User: I have a nanobody designed against a TerB family tellurite resistance protein from Myxococcota. How does it sit on its target?

Target: MGTQPPLSVATRNYGLELVKLFLQVVWADHEVTETEAERLKAYAKNLGLHPEHVAELDTYLHGQAPLPPPNLALLKEHRIEVLKSVRRLLQELNIGEDEAEILGELSAMLGASSFPPAR

Starting design: QVQLVESGGGLVQPGRSLRLSCAASGYSIRLYRLAWYRQAPGKQRELVASITGNGRTDYADSVKGRFTISRDNGKNTVYLQMNSLKPEDTAVYYCNVTQYDYWGQGTQVTVSS

Structure prediction before any mutation:
């Protein structure tokens, strides 16, 4: 097992930056519920996050510190995979009402500068 | 990184209106919880209004019914419409992303005869 920095300082690990984006998504519209926190942690474990990072994630899910910002440049390199992962997150959390809007805004944020602009 | 730029402040007479803007760069504001704070000389910074990514709003009691926070995702901008301004509203107004410790530079609002 490789040693990875805490979420608060990590910048170069795809899985860690992805779960930071998850934190921003789940906190955007309301206070995170216990059910959402447990489901997000379960999803993070399925993505292969180490137990110490899952424990750190729990502190953010309970609002105990300001969120660590994700490295968008890294996530852009994996745009399709990121969008699929966020879609699955929203489905796991039963956030269907805003799913299309969130994914659309995220898609634009991750890829609009990488594609030719519409004429 | 995330940058916030406030604008729209000025000197106005009591009873008049101003509209403040907070233009964001970096993340889409759909994913941010944003707030307006204000700080009068010699006082601590206080929350004025907040808006979630999906548009739910909250207001300080002192501004309810007079101020309206809103968002325009297409312009990546949050607004504060300030009606029926009073001298007590005189302050520097700051935009903030509440999930992070990100602040703009502020815009001065002065309400005076």
């Amino acid at each position: 097992m490789g040693t990875q920095p805490p979420l608060s300082v990590a910048t170069r690990n795809y899985g860690l930056e992805l779960v930071k984006l998850f934190l921003q998504v789940v906190w955007a519209d309301h206070e995170v519920t216990e059910t959402e926190a447990e489901r997000l942690k379960a999803y993070a474990k399925n993505l292969g996050l180490h137990p110490e990072h899952v424990a750190e994630l729990d502190t953010y899910l309970h609002g105990q510190a300001p969120l660590p910002p994700p490295n968008l440049a890294l996530l852009k390199e994996h745009r399709i995979e990121v969008l699929k992962s966020v879609r699955r997150l929203l489905q796991e959390l039963n956030i269907g009402e805003d799913e299309a809007e969130i994914l659309g805004e995220l898609s634009a944020m991750l890829g609009a500068s990488s594609f030719p602009p519409a004429r | 990184q995330v940058q916030l730029v406030e604008s729209g402040g000025g000197l106005v007479q009591p009873g008049r209106s101003l509209r403040l803007s907070c233009a964001a760069s970096g993340y889409s504001i759909r994913l941010y919880r944003l707030a307006w704070y204000r700080q009068a000389p010699g006082k601590q910074r206080e929350l004025v209004a907040s808006i979630t990514g999906n548009g739910r709003t909250d207001y300080a009691d002192s501004v309810k019914g007079r101020f309206t926070i809103s968002r325009d995702n297409g312009k990546n901008t949050v607004y504060l419409q300030m009606n029926s301004l009073k001298p007590e509203d005189t302050a520097v107004y700051y935009c903030n992303v509440t999930q992070y410790d990100y602040w703009g530079q502020g815009t001065q609002v002065t309400v005076s005869s």

Expert: Every structure and binding effect here is computed rather than measured. Numbering runs sequentially along each chain, not by an antibody scheme.

In the binder's CDR1, Y27, L31 and Y32 gather around the target's helical Q24, while S28, R30 and R33 reach acidic side chains. CDR2 meets the target's A28 and D29, where a helix gives way to a loop. CDR3 lies along the target's proline-rich loop at L67 and P69.

User: The binder's Y100, in CDR3, hydrogen-bonds to target Q24 and rests against Q24, L67 and P69. Which way is Y100H predicted to shift affinity?

Expert: Downward; affinity likely drops sharply. Histidine keeps the Q24 bond and adds one to the target's L67 backbone, while binder S28 picks up target M109. But the packing against Q24 and P69 disappears, which suggests that the larger ring's coverage matters.

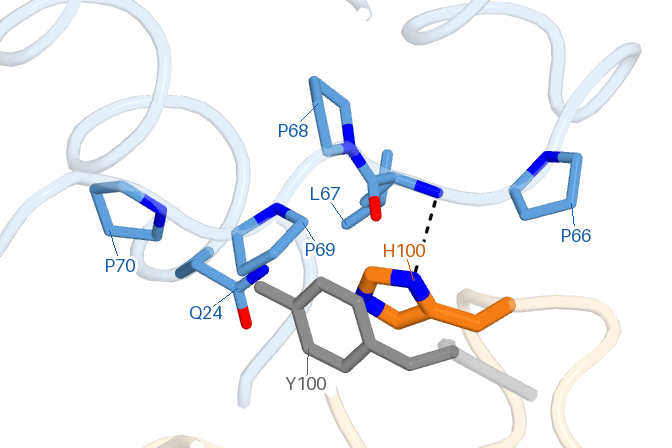
Y100H near target Q24, L67 and P69, with the old side chain gray, the new one orange and target residues blue. Dashes in these pictures mark polar contacts in a single prediction; the description keeps to bonds found in a majority of the models.

User: In CDR2, N54 leans on target D29 and bonds to it through its own backbone. Does the prediction say N54S hurts or helps binding?

Expert: It hurts. Serine keeps both interactions, and binder S28 gains packing against target E105, so the contacts don't explain the predicted loss.

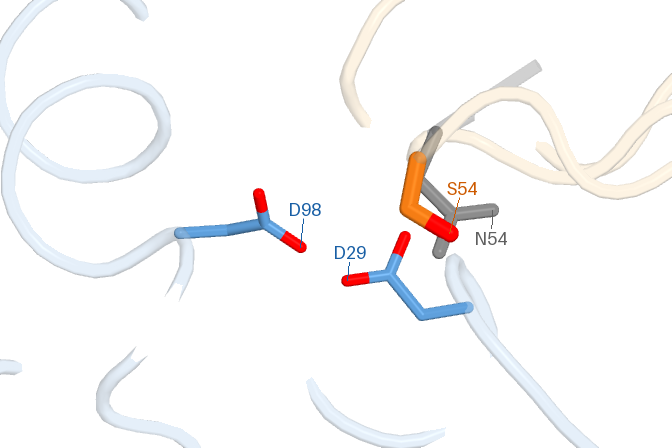
N54S beside target D29 and D98.

User: CDR1's L31 sits against target Q24 and M109. Could you assess whether L31Q is expected to make a better or a worse binder?

Expert: A far worse one, by prediction. No reliable pose emerges, so the new contacts are unknown. A polar amide may be a poor substitute for leucine's nonpolar surface here.

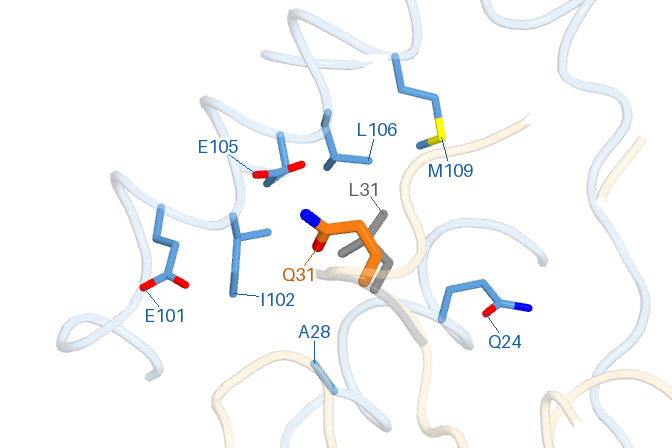
L31Q among target Q24, I102, L106 and M109.

User: R30, also in CDR1, forms salt bridges with target D29, D98 and E101 and lies along E101, I102 and E105. Should I prioritize R30H?

Expert: No; predicted binding falls steeply, and the variant cannot be placed with confidence. Histidine is shorter and mostly neutral, so it probably cannot serve this acidic patch as arginine does.

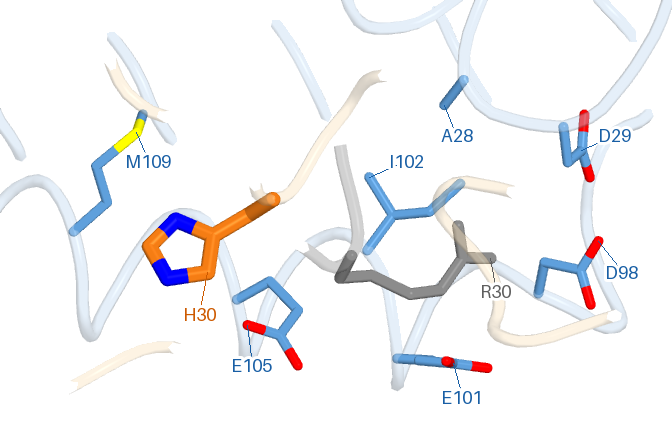
R30H facing target D29, D98, E101 and E105.

User: The binder's S28, in CDR1, hydrogen-bonds to target E105. In which direction should S28F move modelled affinity?

Expert: Far downward, with the modelled binding arrangement left uncertain. Phenylalanine's ring may simply be too bulky to fit beside the target helix.

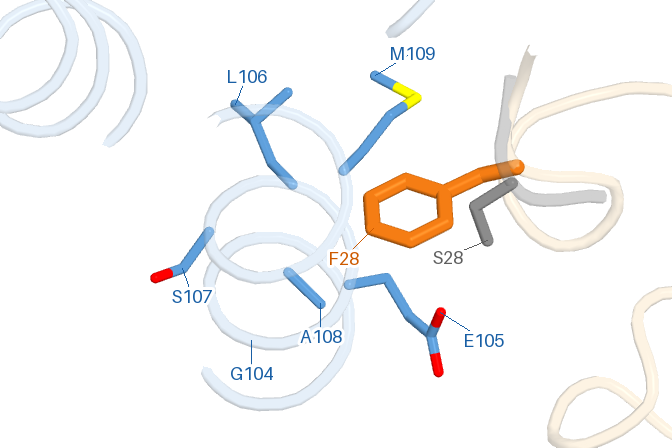
S28F laid onto the earlier design's pose, near target E105, A108 and M109.

User: CDR1's R33 touches target A28 and forms a salt bridge with E31. Is R33M expected to help or hurt?

Expert: It is expected to hurt binding badly, and it yields no trustworthy pose. Methionine is long but uncharged, so losing the pairing with target E31 is a plausible cause.

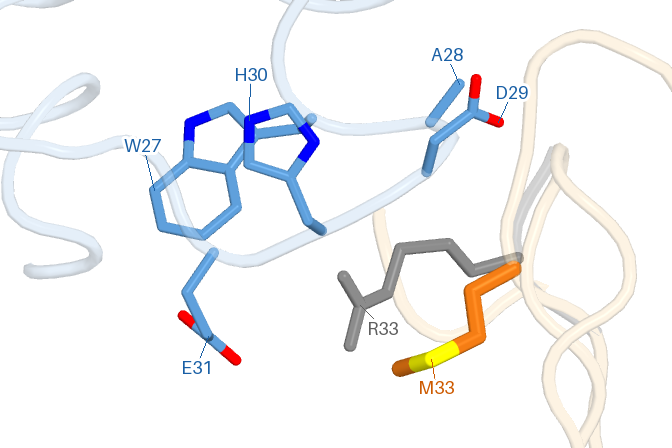
R33M overlaid on the earlier design's pose, by target W27, A28 and E31.

User: Back to binder S28 and its hydrogen bond to target E105. Would S28A give a better or a worse predicted binder?

Expert: A better one, as modelled. Alanine gives up that bond and nestles against target M109 and F115, suggesting that a small nonpolar group suits this spot. S28A is carried forward into the best design so far.

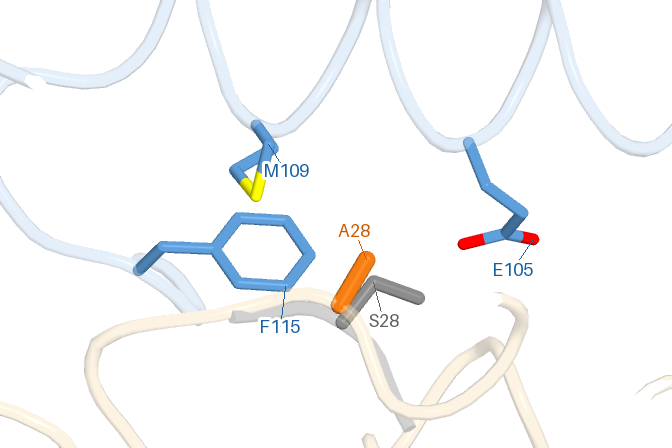
S28A with target E105, M109 and F115.

User: On that design, binder N54 still has its packing and backbone bond with target D29. Is N54S worth prioritizing now?

Expert: No; predicted binding falls again. Serine once more preserves both interactions, leaving the reason for the preference unclear.

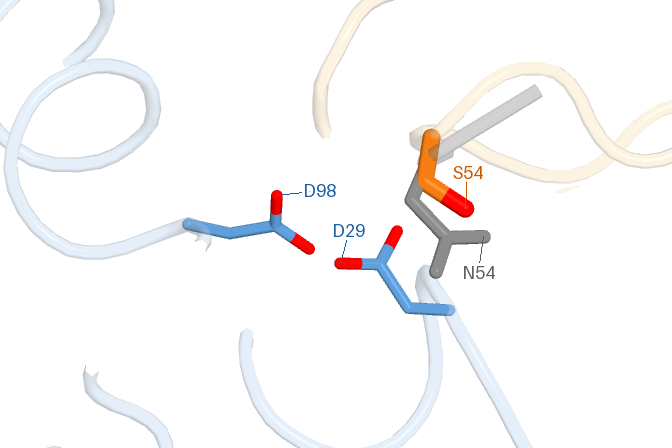
N54S next to target D29 and D98.

User: In CDR3, Q99 rests on target L67, and their backbones share a hydrogen bond. Where does Q99F send predicted affinity?

Expert: Downward; it likely drops a long way. Phenylalanine retains those contacts and adds target W27 and P66, but binder L31 loses target Q24. The ring may disturb how CDR1 sits, though the contacts alone don't account for so large a loss.

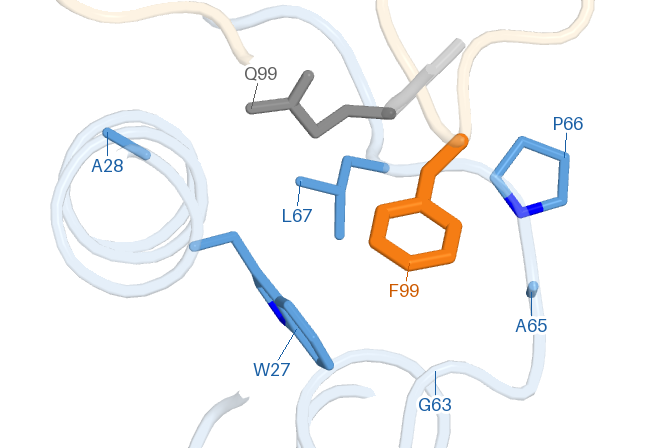
Q99F near target W27, P66 and L67.

User: CDR1's Y32 only grazes target Q24 and A28 in the best design so far. Does Y32L hurt or help computed binding?

Expert: It helps, according to the prediction. Leucine settles against target Q24, and binder R33 gains a hydrogen bond to the target's W27 backbone, although binder L31 leaves Q24. The smaller side chain may let the loop seat more snugly. Y32L joins S28A in the best design so far.

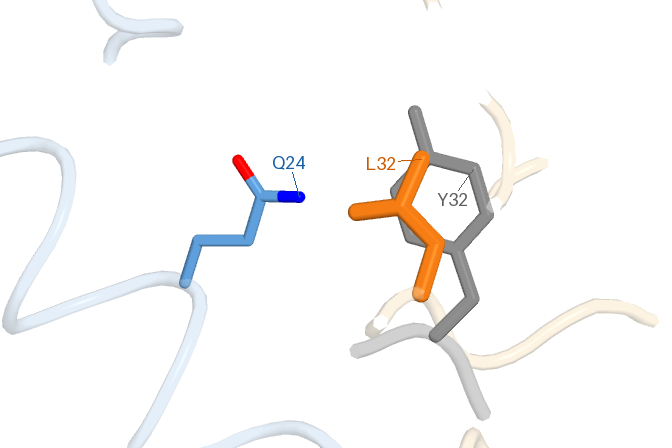
Y32L beside target Q24.

User: Binder R33 now bonds to the backbones of target W27 and H30, besides touching A28 and pairing with E31. Could you judge whether R33Y is predicted to be better or worse?

Expert: A worse binder is predicted. Tyrosine merely brushes target W27 and A28, without the salt bridge or backbone bonds. As with methionine, arginine's charged, hydrogen-donating tip seems to be what is missing.

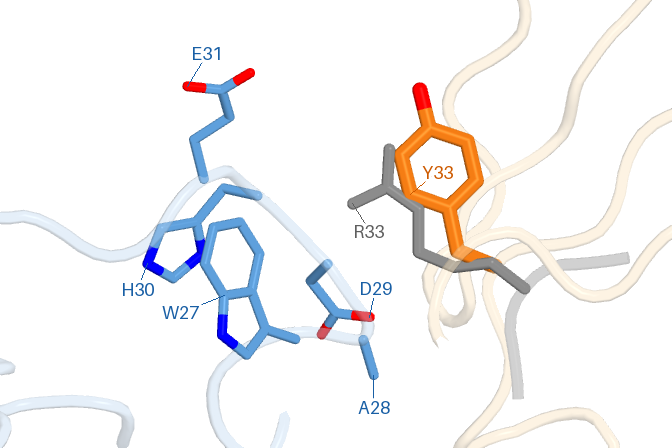
R33Y with target W27, A28, H30 and E31.

User: Binder Y100 bonds to target Q24 and now covers L67, P68 and P69. Should Y100S be high on my list to make?

Expert: No, deprioritize it; computed binding falls heavily, with no dependable pose. Serine offers a hydroxyl but probably lacks the reach and broad face to span Q24 and the proline-rich loop.

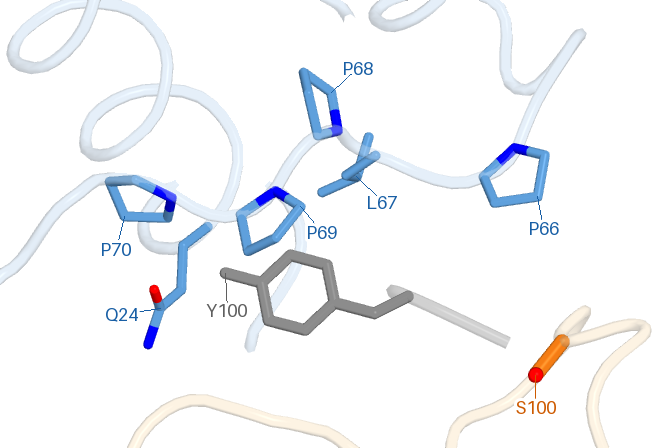
Y100S placed on the earlier design's pose, near target Q24, L67, P68 and P69.

User: The binder's A28 is tucked against target M109 and F115. Predict the direction in which A28F shifts affinity.

Expert: Downward; a large drop is expected, and the binder's placement is uncertain. Phenylalanine has now lost to both serine and alanine, so space is probably tight despite the nonpolar neighbours.

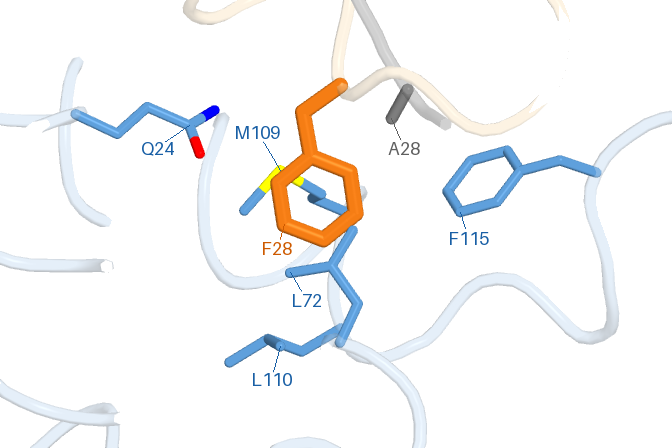
A28F laid onto the earlier design's pose, among target L72, M109 and F115.

User: In the best design so far, L31 lies against target I102, E105 and L106. Is L31Y predicted to help or hurt?

Expert: It hurts predicted binding greatly. Tyrosine makes only glancing contact with target Q24, A28, E105 and M109. It seems too large for the place leucine occupies on the helix.

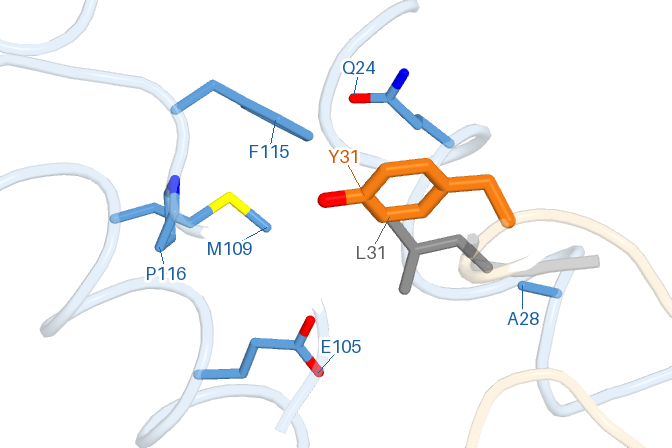
L31Y with the old binder laid onto the new pose, near target Q24, A28, E105 and M109.

User: CDR2's G53 uses its backbone to bond with target D29 and the backbone of target A28. Should I expect a better or a worse binder from G53K?

Expert: A much worse one is expected, with no convincing pose. Lysine might look attractive near acidic residues, but this close backbone approach probably depends on glycine's small size or flexibility.

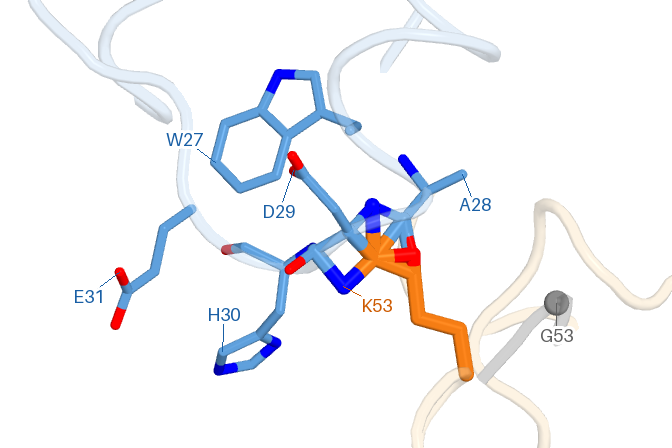
G53K by target A28, D29 and E31.

User: R56, in CDR2, hydrogen-bonds to the target's D29 backbone. Does R56F deserve priority?

Expert: Not particularly; predicted binding is about the same. Phenylalanine loses the bond and only skims D29, so that interaction appears to contribute little. The change is not kept.

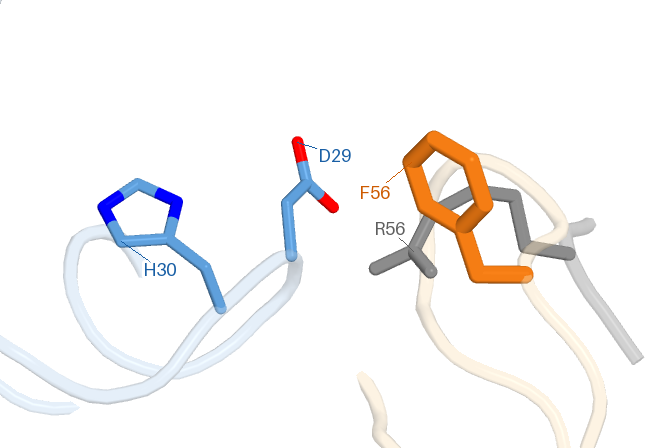
R56F near target D29 and H30.

User: CDR3's Y102 has just a faint contact with target P69. Which way does Y102F move predicted affinity?

Expert: Neither way; it likely stays about level. Phenylalanine makes no lasting contact with the target, consistent with a position at the rim of the interface. The best design so far keeps Y102.

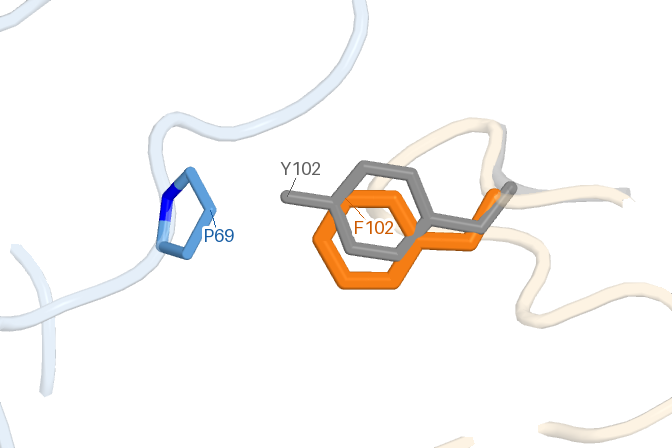
Y102F beside target P69.

User: With binder L31 now resting on target I102, E105 and L106, does L31Q help or hurt in the prediction?

Expert: It severely hurts predicted binding, as in the earlier step, and again the pose is unresolved. Taken with the tyrosine result, this suggests a need for both leucine's shape and its nonpolar character.

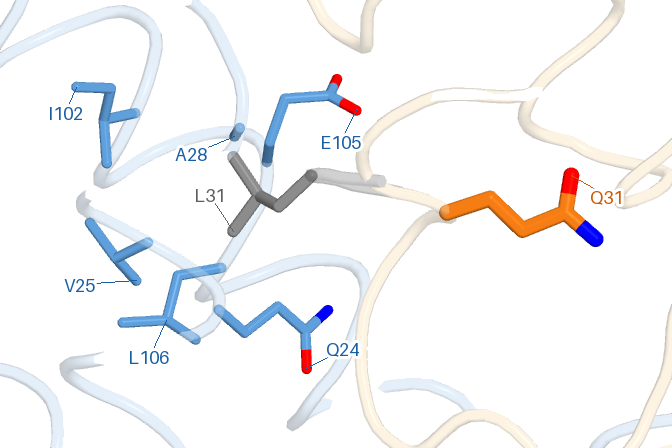
L31Q overlaid on the earlier design's pose, by target I102, E105 and L106.

User: CDR1's Y27 lies across target Q24, P70 and L72. Could you assess whether Y27R makes a better or a worse modelled binder?

Expert: A far worse one, as modelled. Arginine hydrogen-bonds to Q24 but loses the ring's packing. Binder L31 gains target A28 and binder N54 bonds to target D98, while binder A28 loses target M109. The new contacts apparently cannot replace the lost nonpolar ones.

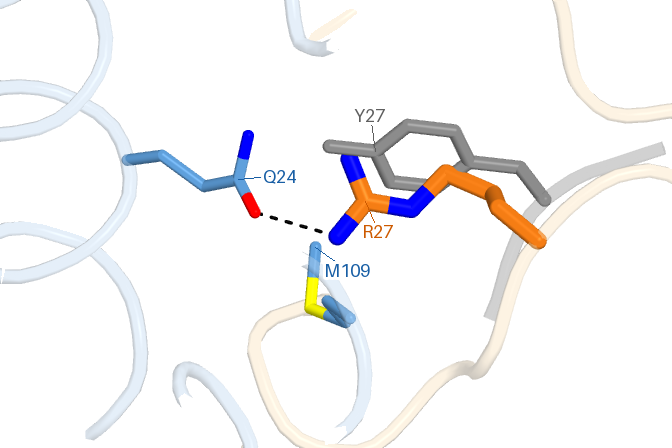
Y27R with the old binder laid onto the new pose, near target Q24 and M109.

User: Which design comes out best overall?

Expert: The one carrying S28A and Y32L. It is predicted to bind far better than the start, and its interface is modelled with confidence.

Final design: QVQLVESGGGLVQPGRSLRLSCAASGYAIRLLRLAWYRQAPGKQRELVASITGNGRTDYADSVKGRFTISRDNGKNTVYLQMNSLKPEDTAVYYCNVTQYDYWGQGTQVTVSS

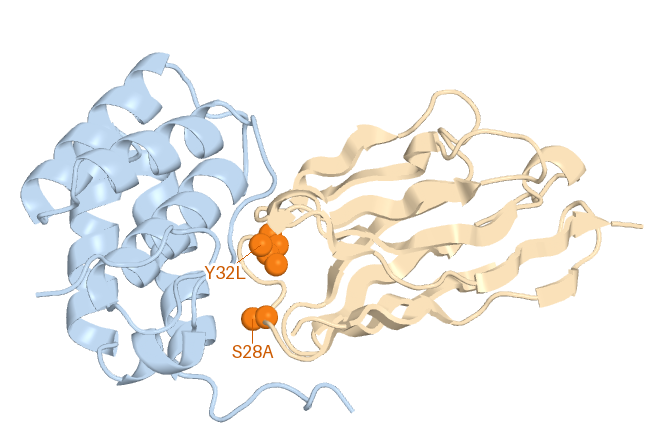
The whole final complex, with the target pale blue, the binder pale orange and the side chains changed by S28A and Y32L as orange spheres.

User: So what does this target want from a binder?

Expert: The predictions favor a closely fitted, largely nonpolar CDR1 surface. That means a small alanine at binder position 28 against target M109 and F115, leucine at 31 against target I102 and L106, and leucine at 32 against target Q24. They also favor tyrosines at binder positions 27 and 100, each spanning target Q24 and the proline-rich loop.

The acidic patches appear to want arginine: in the final design, binder R30 pairs with target E105, and binder R33 with target E31. In CDR2, the predictions favor keeping G53 and N54, whose backbones bond to target D29. Binder positions 56 and 102 each tolerate phenylalanine without benefit.

They argue against added bulk at binder positions 28, 31, 53 and 99, glutamine at 31, removing the charge at 30 or 33, and giving up the tyrosine at 27 or 100. Extra contacts alone do not ensure better predicted binding; both gains come from smaller nonpolar side chains that seem to fit the available space.